The binder covers a greasy, aromatic patch on the target: one face of a helix, the strand beside it, and the turn that leads into the next helix. The target is the DNA processing protein DprA from an unclassified *Methylobacterium*, and the sequence may be just one domain of it. In bacteria, DprA helps incoming single-stranded DNA through natural transformation.

Structures and outcomes here, binding included, all come out of a model; none of them has been measured.

Target sequence: MLARLKSAEPALRANGVASLYLFGSHARDEARDDSDIDVFVDPAPGVTFGFLPFMAAYEAIEAAVGARVDYGTRSGLHPVLRPTIERDAVRVF

The binder is a nanobody, numbered sequentially along the chain rather than by an antibody scheme.

Starting nanobody: DVQLVESGGGLVQPGGSLRLSCAASGRTDSILAVGWFRQAPGKEREFVVAIFWAGGTYDAVSLEGRFTISRDNAKNTVYLQINSLRPEDTAVYYCASTFWFRGRGLPSEDNFDYWGQGTLVTVSS

Here is the predicted structure of the unmutated complex.
């Protein structure tokens, strides 16, 4: 999983992504084969991370892992869950 | 988290125009996208258009470009301009917001976590 996600690094950086994190069941090694993959990204400072770069980054991640992903930015994490998610997340790059 | 309040609905004649407003409050600087949905009597709720908070829009192709979404950066308000109104545009219009993308795309209601109460648009026949 991590190696596949890492392979998307050049495409993600080209779209203004500074970092990529894996969280949820895949980050805890509790994932089933049919589990959705949970990721969040941090945009680079000063980058406008609008619709086009947001979707291009999504498509690169989905292509690298070959599965549907639940995806967003760190600021989009639910406030109640964010402390737990950030504590357990695995930094891909 | 985010509260959304729609306004601007009312009774209009065919061929007319209407501008709906969606005022956002709370955690507005973290919004990913705001979308408009509508529900006609006896029908399922359908996607109209969405705008990314950082920029860019996505339209339902079947609406023939008659619906334009925009954002007022100063007021945290999203607008829906509806032109060339037809009787089939009669519906309750809802704005909705999301912080997250679940891989189903923006047309899916499942991507939107926070919803307004709706504003009624009636186009006379």
């Amino acid at each position: 999983m991590l190696a596949r996600l890492k392979s998307a690094e050049p495409a993600l950086r080209a779209n203004g992504v500074a970092s990529l994190y894996l969280f949820g069941s895949h980050a805890r090694d509790e994932a089933r084969d049919d589990s959705d993959i949970d990721v969040f990204v941090d945009p680079a400072p000063g980058v406008t991370f609008g619709f086009l770069p947001f979707m291009a980054a999504y498509e690169a991640i989905e292509a690298a892992v070959g599965a549907r992903v639940d995806y967003g930015t760190r600021s989009g994490l639910h406030p109640v869950l964010r402390p737990t998610i950030e504590r357990d997340a695995v930094r891909v790059f | 988290d985010v509260q959304l309040v729609e306004s601007g609905g009312g009774l209009v004649q065919p061929g007319g125009s209407l501008r709906l407003s969606c005022a956002a409050s709370g955690r507005t600087d973290s919004i990913l996208a705001v979308g408009w949905f509508r529900q006609a009597p006896g029908k399922e709720r359908e996607f109209v258009v969405a705008i990314f908070w950082a920029g860019g829009t996505y339209d339902a192709v079947s609406l023939e470009g008659r619906f334009t979404i925009s954002r007022d950066n100063a007021k945290n308000t999203v607008y829906l301009q509806i032109n060339s109104l037809r009787p089939e545009d009669t519906a309750v219009y809802y704005c909705a917001s999301t912080f997250w993308f679940r891989g189903r795309g923006l047309p899916s209601e499942d991507n939107f976590d926070y919803w307004g109460q709706g504003t009624l648009v009636t186009v006379s026949s």

On the target, F51, F54, M55 and Y58 line the helix. R68, D70, Y71 and G72 run along the strand side, and S75 to P79 form the turn. The nanobody's CDR2 sits over F51 and F54, CDR1 reaches F54 and the turn, and CDR3 fills the middle. There, binder W100 lies among target F23, F40, Y71 and L77. Each mutant below is compared with the baseline, the best design so far.

### Mutant 1: F99→W and F101→L

Both residues are in CDR3. Binder F99 packs against target G76. Binder F101 sits among target F54, M55, Y58 and Y71, and its backbone pairs with that of Y71. The double swap ranks worse in the predictions, and the baseline stays. The model does not settle on a pose, so there are no new contacts to read. One possible reason is that leucine gives up the aromatic ring that F101 offers to an aromatic pocket, but the pair cannot be separated here.

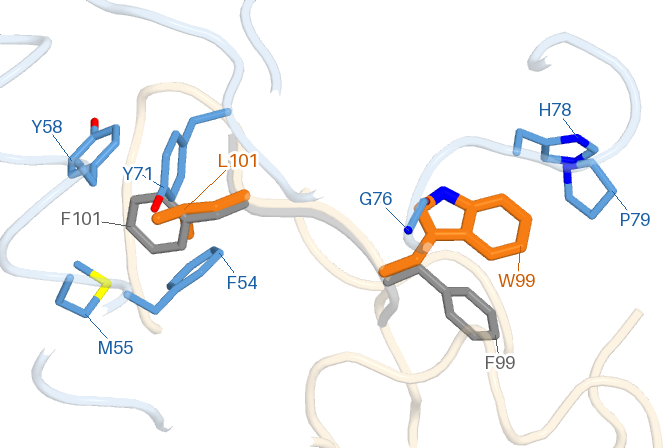
F99→W and F101→L, with the old side chains in gray, the new ones in orange and target residues including F54, Y58, Y71 and G76 in blue. Here and below, any dashes link polar atoms that lie close in one sampled model; a bond that most other predictions lack is treated as absent in the text.

### Mutant 2: A54→G

Binder A54, in CDR2, lightly touches target T48, F49 and G50. Removing its methyl group is predicted to be damaging, so alanine stays. With no reliable pose for the mutant, the contacts cannot say why. Glycine's extra flexibility in the loop is a plausible cause.

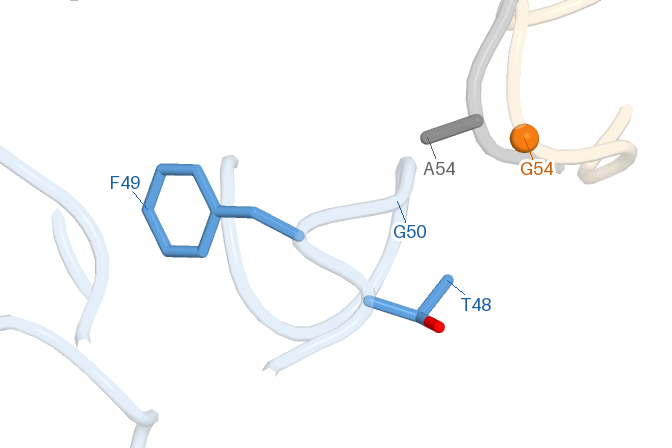
A54→G, laid onto the earlier design's pose, beside target T48, F49 and G50.

### Mutant 3: R27→S and T57→E

Binder R27, in CDR1, hydrogen-bonds through its side chain to the backbone of target S75 and lies on P79, though target R82 is a like charge nearby. Binder T57, in CDR2, only brushes target F51. The predicted effect of the two swaps is negative, and neither is kept. No dependable pose emerges. Serine is probably too short to replace arginine's reach, while glutamate puts a charge near a greasy ring; either could contribute.

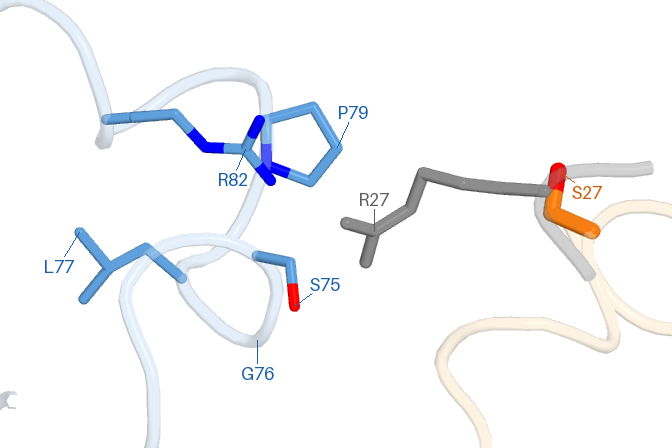
R27→S near target S75, L77, P79 and R82.

### Mutant 4: R102→H

Binder R102, in CDR3, makes only light contact with target R68, V69 and D70. Changing it to histidine is predicted to be advantageous, and H102 joins the baseline. Its backbone now hydrogen-bonds to target R68. Replacing a full positive charge beside another arginine may ease repulsion.

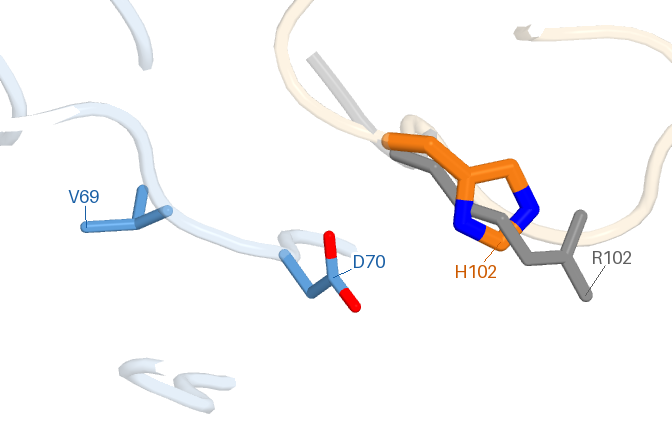
R102→H beside target V69 and D70.

### Mutant 5: L106→F and P107→G

Binder L106, late in CDR3, packs on target F51. Its neighbor P107 has no lasting contact with the target. This mutant ranks better in the predictions, and both swaps are carried forward. F106 touches target F51 and M55 only lightly, and G107 touches nothing steadily. Elsewhere, binder H102 gains a hydrogen bond to target D70, while binder D1 loses one to H78. The gain at D70 may matter, but the contacts do not show which swap helps.

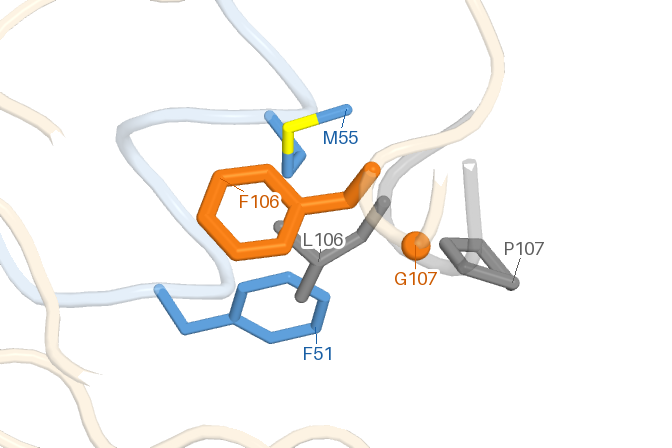
L106→F and P107→G near target F51 and M55.

### Mutant 6: F106→L

This swap restores leucine at 106 and leaves G107 in place. In the baseline, F106 only grazes target F51 and M55. The predicted effect is positive, and L106 returns to the baseline. It now packs on both F51 and M55, and binder R104 packs on target R68, although the backbone hydrogen bond from G103 to target Y58 is lost. Leucine's smaller, flexible side chain probably fits better here. Taken with the previous mutant, this also implies that glycine is favored over proline at 107.

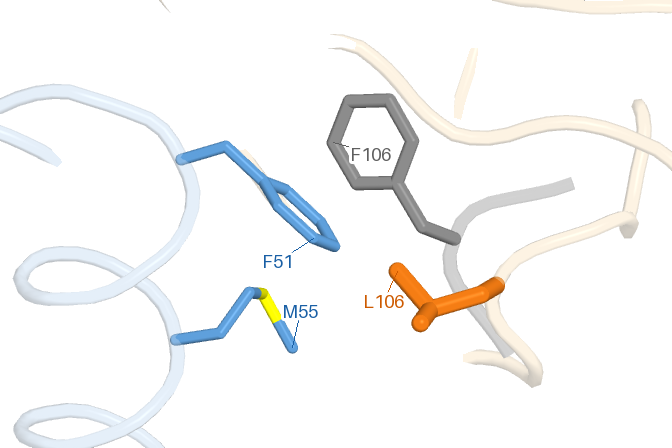
F106→L against target F51 and M55.

### Mutant 7: F99→V and G103→N

Binder F99 still packs on target G76. Binder G103, in the CDR3 loop, lightly touches target Y58, R68 and V69. The pair is predicted to be strongly damaging, and the baseline does not change. V99 keeps G76, but N103 grazes only Y58, and binder R104 no longer packs on R68. Binder R27 and D29 gain hydrogen bonds to S75 while S30 loses its own. A side chain at 103 may disturb the loop around it, though the loss of the ring at 99 could also count.

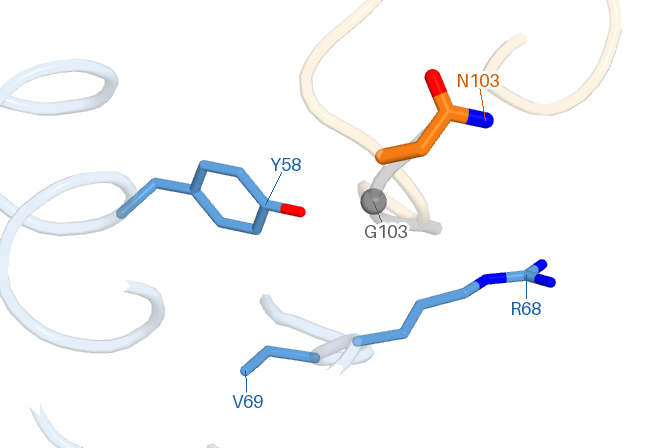
G103→N near target Y58, R68 and V69.

### Mutant 8: A54→T and G103→F

Binder A54 and G103 both make light contacts, the first with target T48, F49 and G50, the second with Y58, R68 and V69. Together the swaps rank far worse in the predictions and are dropped. Both newcomers do make contacts: T54 packs on G50 and its side chain hydrogen-bonds to the backbone of F51, while F103 packs on D36 and R68 and its backbone bonds to D70. But binder G55 loses its backbone pairing with F51, binder Y58 leaves F51, and H102 loses R68. The added bulk probably displaces neighbors that matter more.

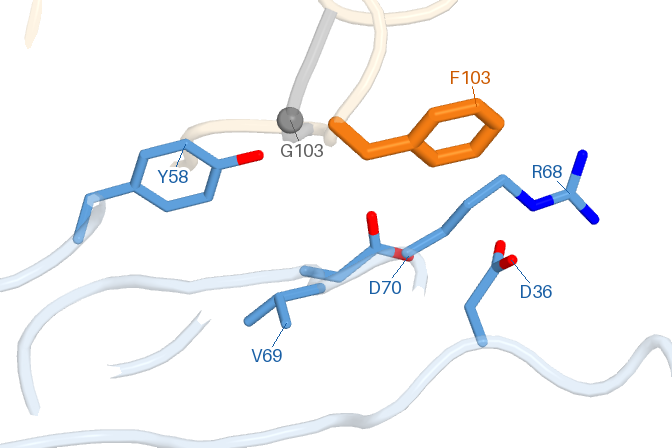
G103→F beside target D36, R68 and D70.

### Mutant 9: F52→M

Binder F52, in CDR2, packs on target F51 and F54. Replacing it with methionine is predicted to be strongly damaging, and phenylalanine remains. M52 touches the same two residues, but binder G55 loses its backbone hydrogen bond to F51 and binder Y58 its packing there. Methionine is greasy but has no ring, so it may hold this aromatic surface less well.

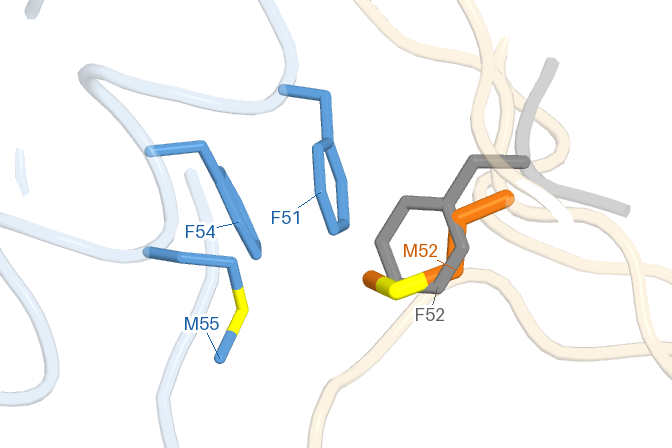
F52→M over target F51, F54 and M55, with the old binder laid onto the new pose.

### Mutant 10: R27→T

In the current baseline, binder R27 packs on target P79. Threonine ranks worse in the predictions, and arginine is kept. T27 has no lasting contact with the target. As with serine in the earlier pair, the likely reason is a side chain too short to reach the turn.

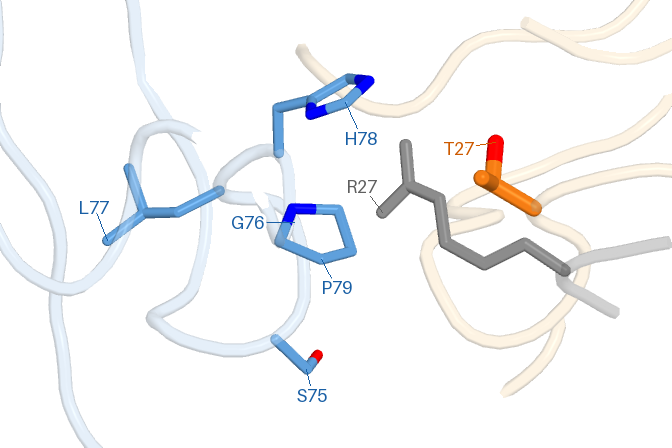
R27→T near target S75, L77, H78 and P79.

### Mutant 11: F52→M and Y58→P

Binder F52 packs on target F51 and F54, and binder Y58, also in CDR2, packs on F51. The predicted effect is strongly negative, and neither swap is taken up. M52 keeps both phenylalanines, while P58 makes no steady contact. Binder D59 moves onto F51, and G55 again loses its backbone bond there. F52→M alone already ranks far worse, so this result says little about proline, although losing the tyrosine ring is unlikely to help.

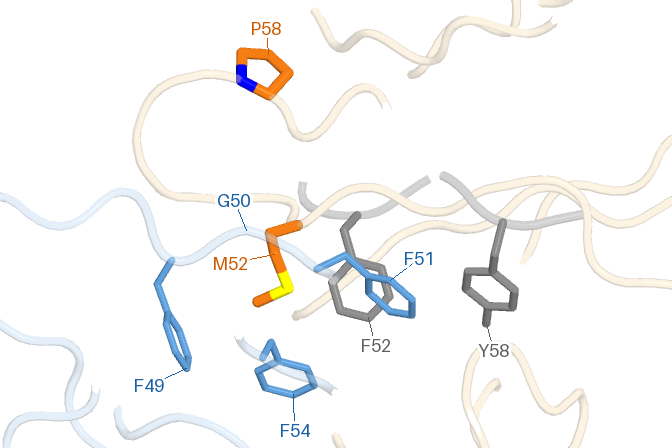
F52→M and Y58→P near target G50, F51 and F54.

### Mutant 12: G103→I

Here G103, with its light touch on target Y58, R68 and V69, changes alone. Isoleucine is predicted to be strongly damaging, and glycine stays. I103 finds no steady contact. H102 loses its backbone hydrogen bond to R68, and R104 moves off the same residue, while binder F52 gains packing on G50. The bulky side chain probably shifts the loop.

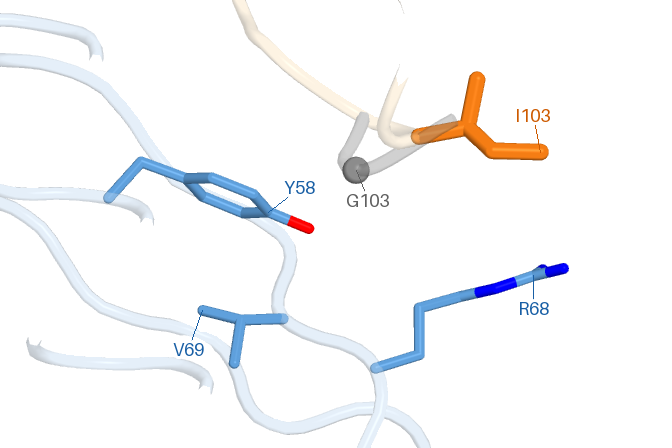
G103→I near target Y58, R68 and V69.

### Mutant 13: L32→I and F52→Y

Binder L32, in CDR1, packs on target F54, and binder F52 on F51 and F54. This pair ranks far worse in the predictions, leaving the baseline as it is. I32 keeps F54, but Y52 holds only F51. Binder A54 and T57 gain hydrogen bonds to the backbone of F51, while G55 loses its own, and binder Y58 and L106 no longer pack on that residue. Tyrosine's polar hydroxyl may suit the greasy surface poorly, but the change at 32 could be equally to blame.

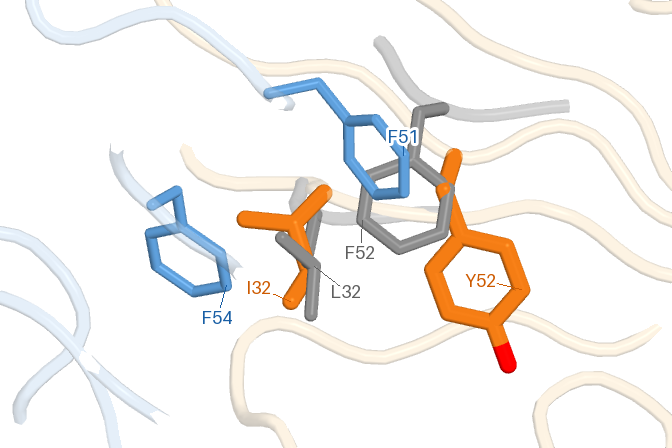
L32→I and F52→Y at target F51 and F54, with the old binder laid onto the new pose.

### Mutant 14: L32→F

Binder L32 rests on target F54. Phenylalanine in its place is predicted to be strongly damaging and is not kept. F32 still packs on F54, but binder F52 loses that residue, binder Y58 loses F51 and R104 loses R68. The larger ring probably crowds out its neighbors.

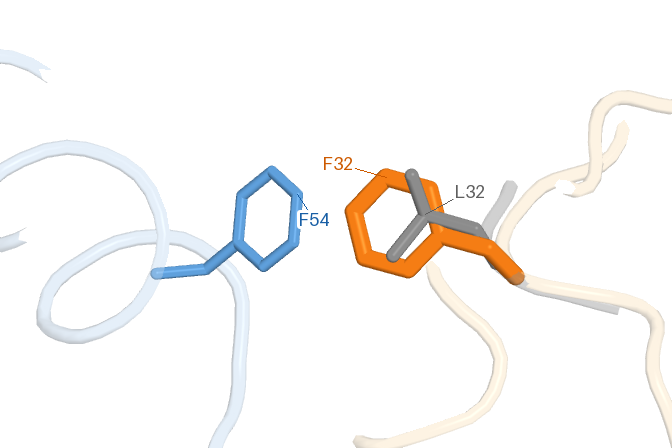
L32→F against target F54.

### Mutant 15: L32→M

The same leucine, with the same contact to target F54, becomes methionine. The predicted effect is again strongly negative, so L32 remains. M32 still packs on F54, and the only listed loss is R104's packing on R68. That hardly explains so large a drop; a tight demand on side-chain shape is possible.

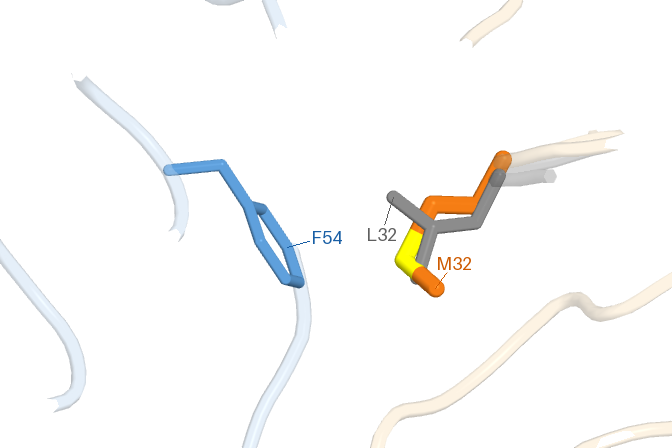
L32→M against target F54.

### Mutant 16: Y58→M and F101→Y

Binder Y58 packs on target F51, and binder F101 fills the pocket of F54, M55, Y58 and Y71. The combination is predicted to be damaging, and both swaps are dropped. Y101 keeps every contact of F101, including the backbone pairing with Y71, whereas M58 has no steady contact. Binder F52 also loses F54, and G55 loses its bond to F51. The losses lie in CDR2, which hints at the missing tyrosine ring without clearing the change at 101.

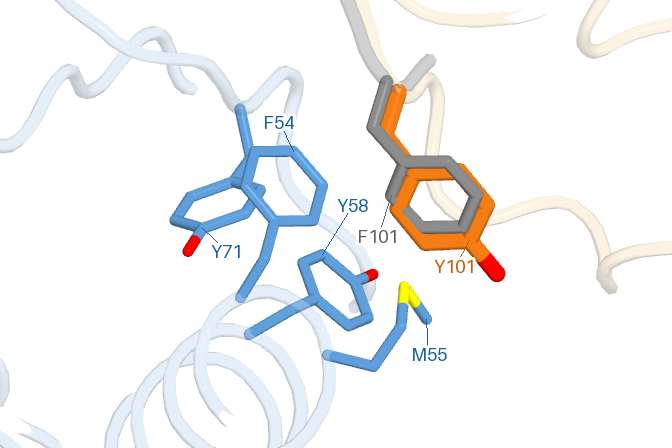
F101→Y among target F54, M55, Y58 and Y71.

### Mutant 17: F101→L

Binder F101, with the same four pocket residues, changes alone. Leucine ranks far worse in the predictions, and phenylalanine stays. L101 keeps M55, Y58, Y71 and the backbone pairing, but loses F54. A new backbone hydrogen bond between G103 and target V69 does not make up for it. The lost aromatic ring is the likely reason.

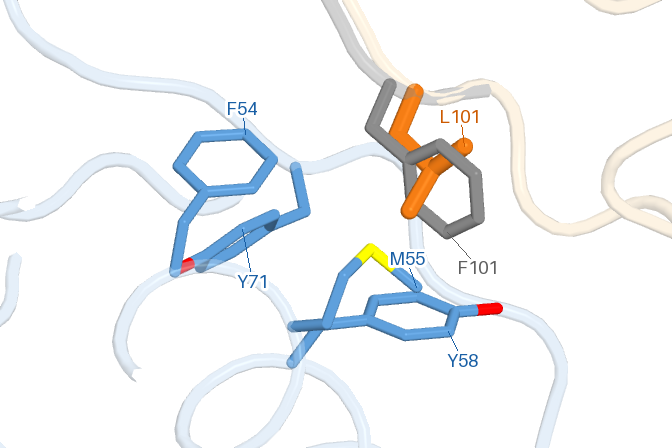
F101→L among target F54, M55, Y58 and Y71.

### Mutant 18: W100→F and R104→Y

Binder W100 packs on target F23, F40, D70, Y71, G72, G76 and L77. Binder R104 packs on target R68 despite the like charge. The double swap is predicted to be advantageous, and both changes enter the baseline. F100 keeps all of W100's partners except F40, and Y104 still packs on R68. Removing the clash of charges at 104 is a plausible gain, but the contribution of each swap remains unknown.

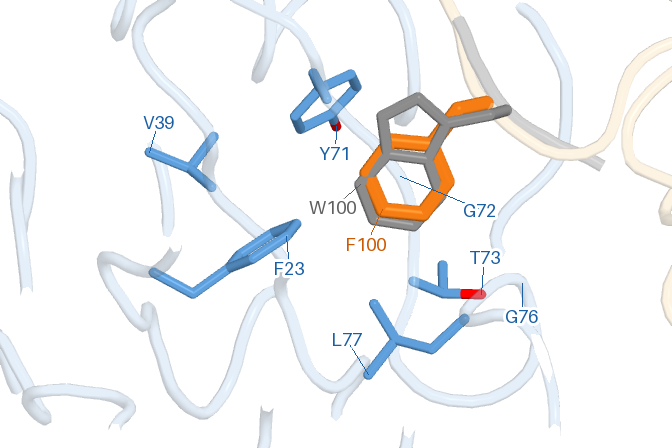
W100→F among target F23, Y71, G72, G76 and L77.

### Where the design ends up

The last baseline is the best design overall, and is predicted to rank far better than the start. It differs by four swaps: W100→F, R102→H, R104→Y and P107→G.

Final nanobody: DVQLVESGGGLVQPGGSLRLSCAASGRTDSILAVGWFRQAPGKEREFVVAIFWAGGTYDAVSLEGRFTISRDNAKNTVYLQINSLRPEDTAVYYCASTFFFHGYGLGSEDNFDYWGQGTLVTVSS

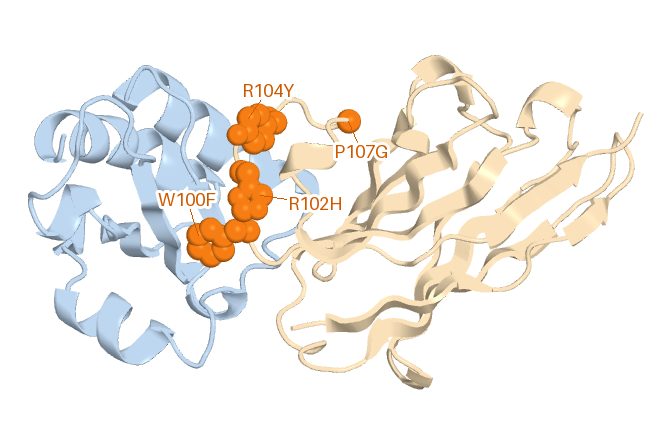
The whole final complex, target in pale blue and binder in pale orange, with the side chains that differ from the start as orange spheres.

### What this target wants from a binder

The predictions favor an aromatic, closely fitted core. Position 101 needs phenylalanine for the pocket of F54, M55, Y58 and Y71: leucine alone costs a lot, and tyrosine was seen only in a losing pair. Position 100 accepts phenylalanine in place of tryptophan, at least alongside Y104. In CDR2, F52 is favored over methionine, and probably over tyrosine; keeping the ring of binder Y58 on target F51 looks wise but is not proven alone.

Some places reward restraint. L32 should stay leucine, since phenylalanine and methionine each rank far worse and isoleucine fails in a pair. G103 should stay glycine, as every larger residue there comes with a large predicted loss. A54 is favored over glycine, and threonine has no support. At 106, leucine is preferred to phenylalanine when glycine follows it.

At the edges, charge and reach matter. R27 suits the turn around S75 to P79, where short polar residues do worse. Near target R68, the predictions favor histidine at 102 and, with F100, tyrosine at 104, so extra positive charge is best avoided there. Above all, a new contact is not a gain in itself: several losing mutants add contacts while disturbing the ones around F51, F54 and R68.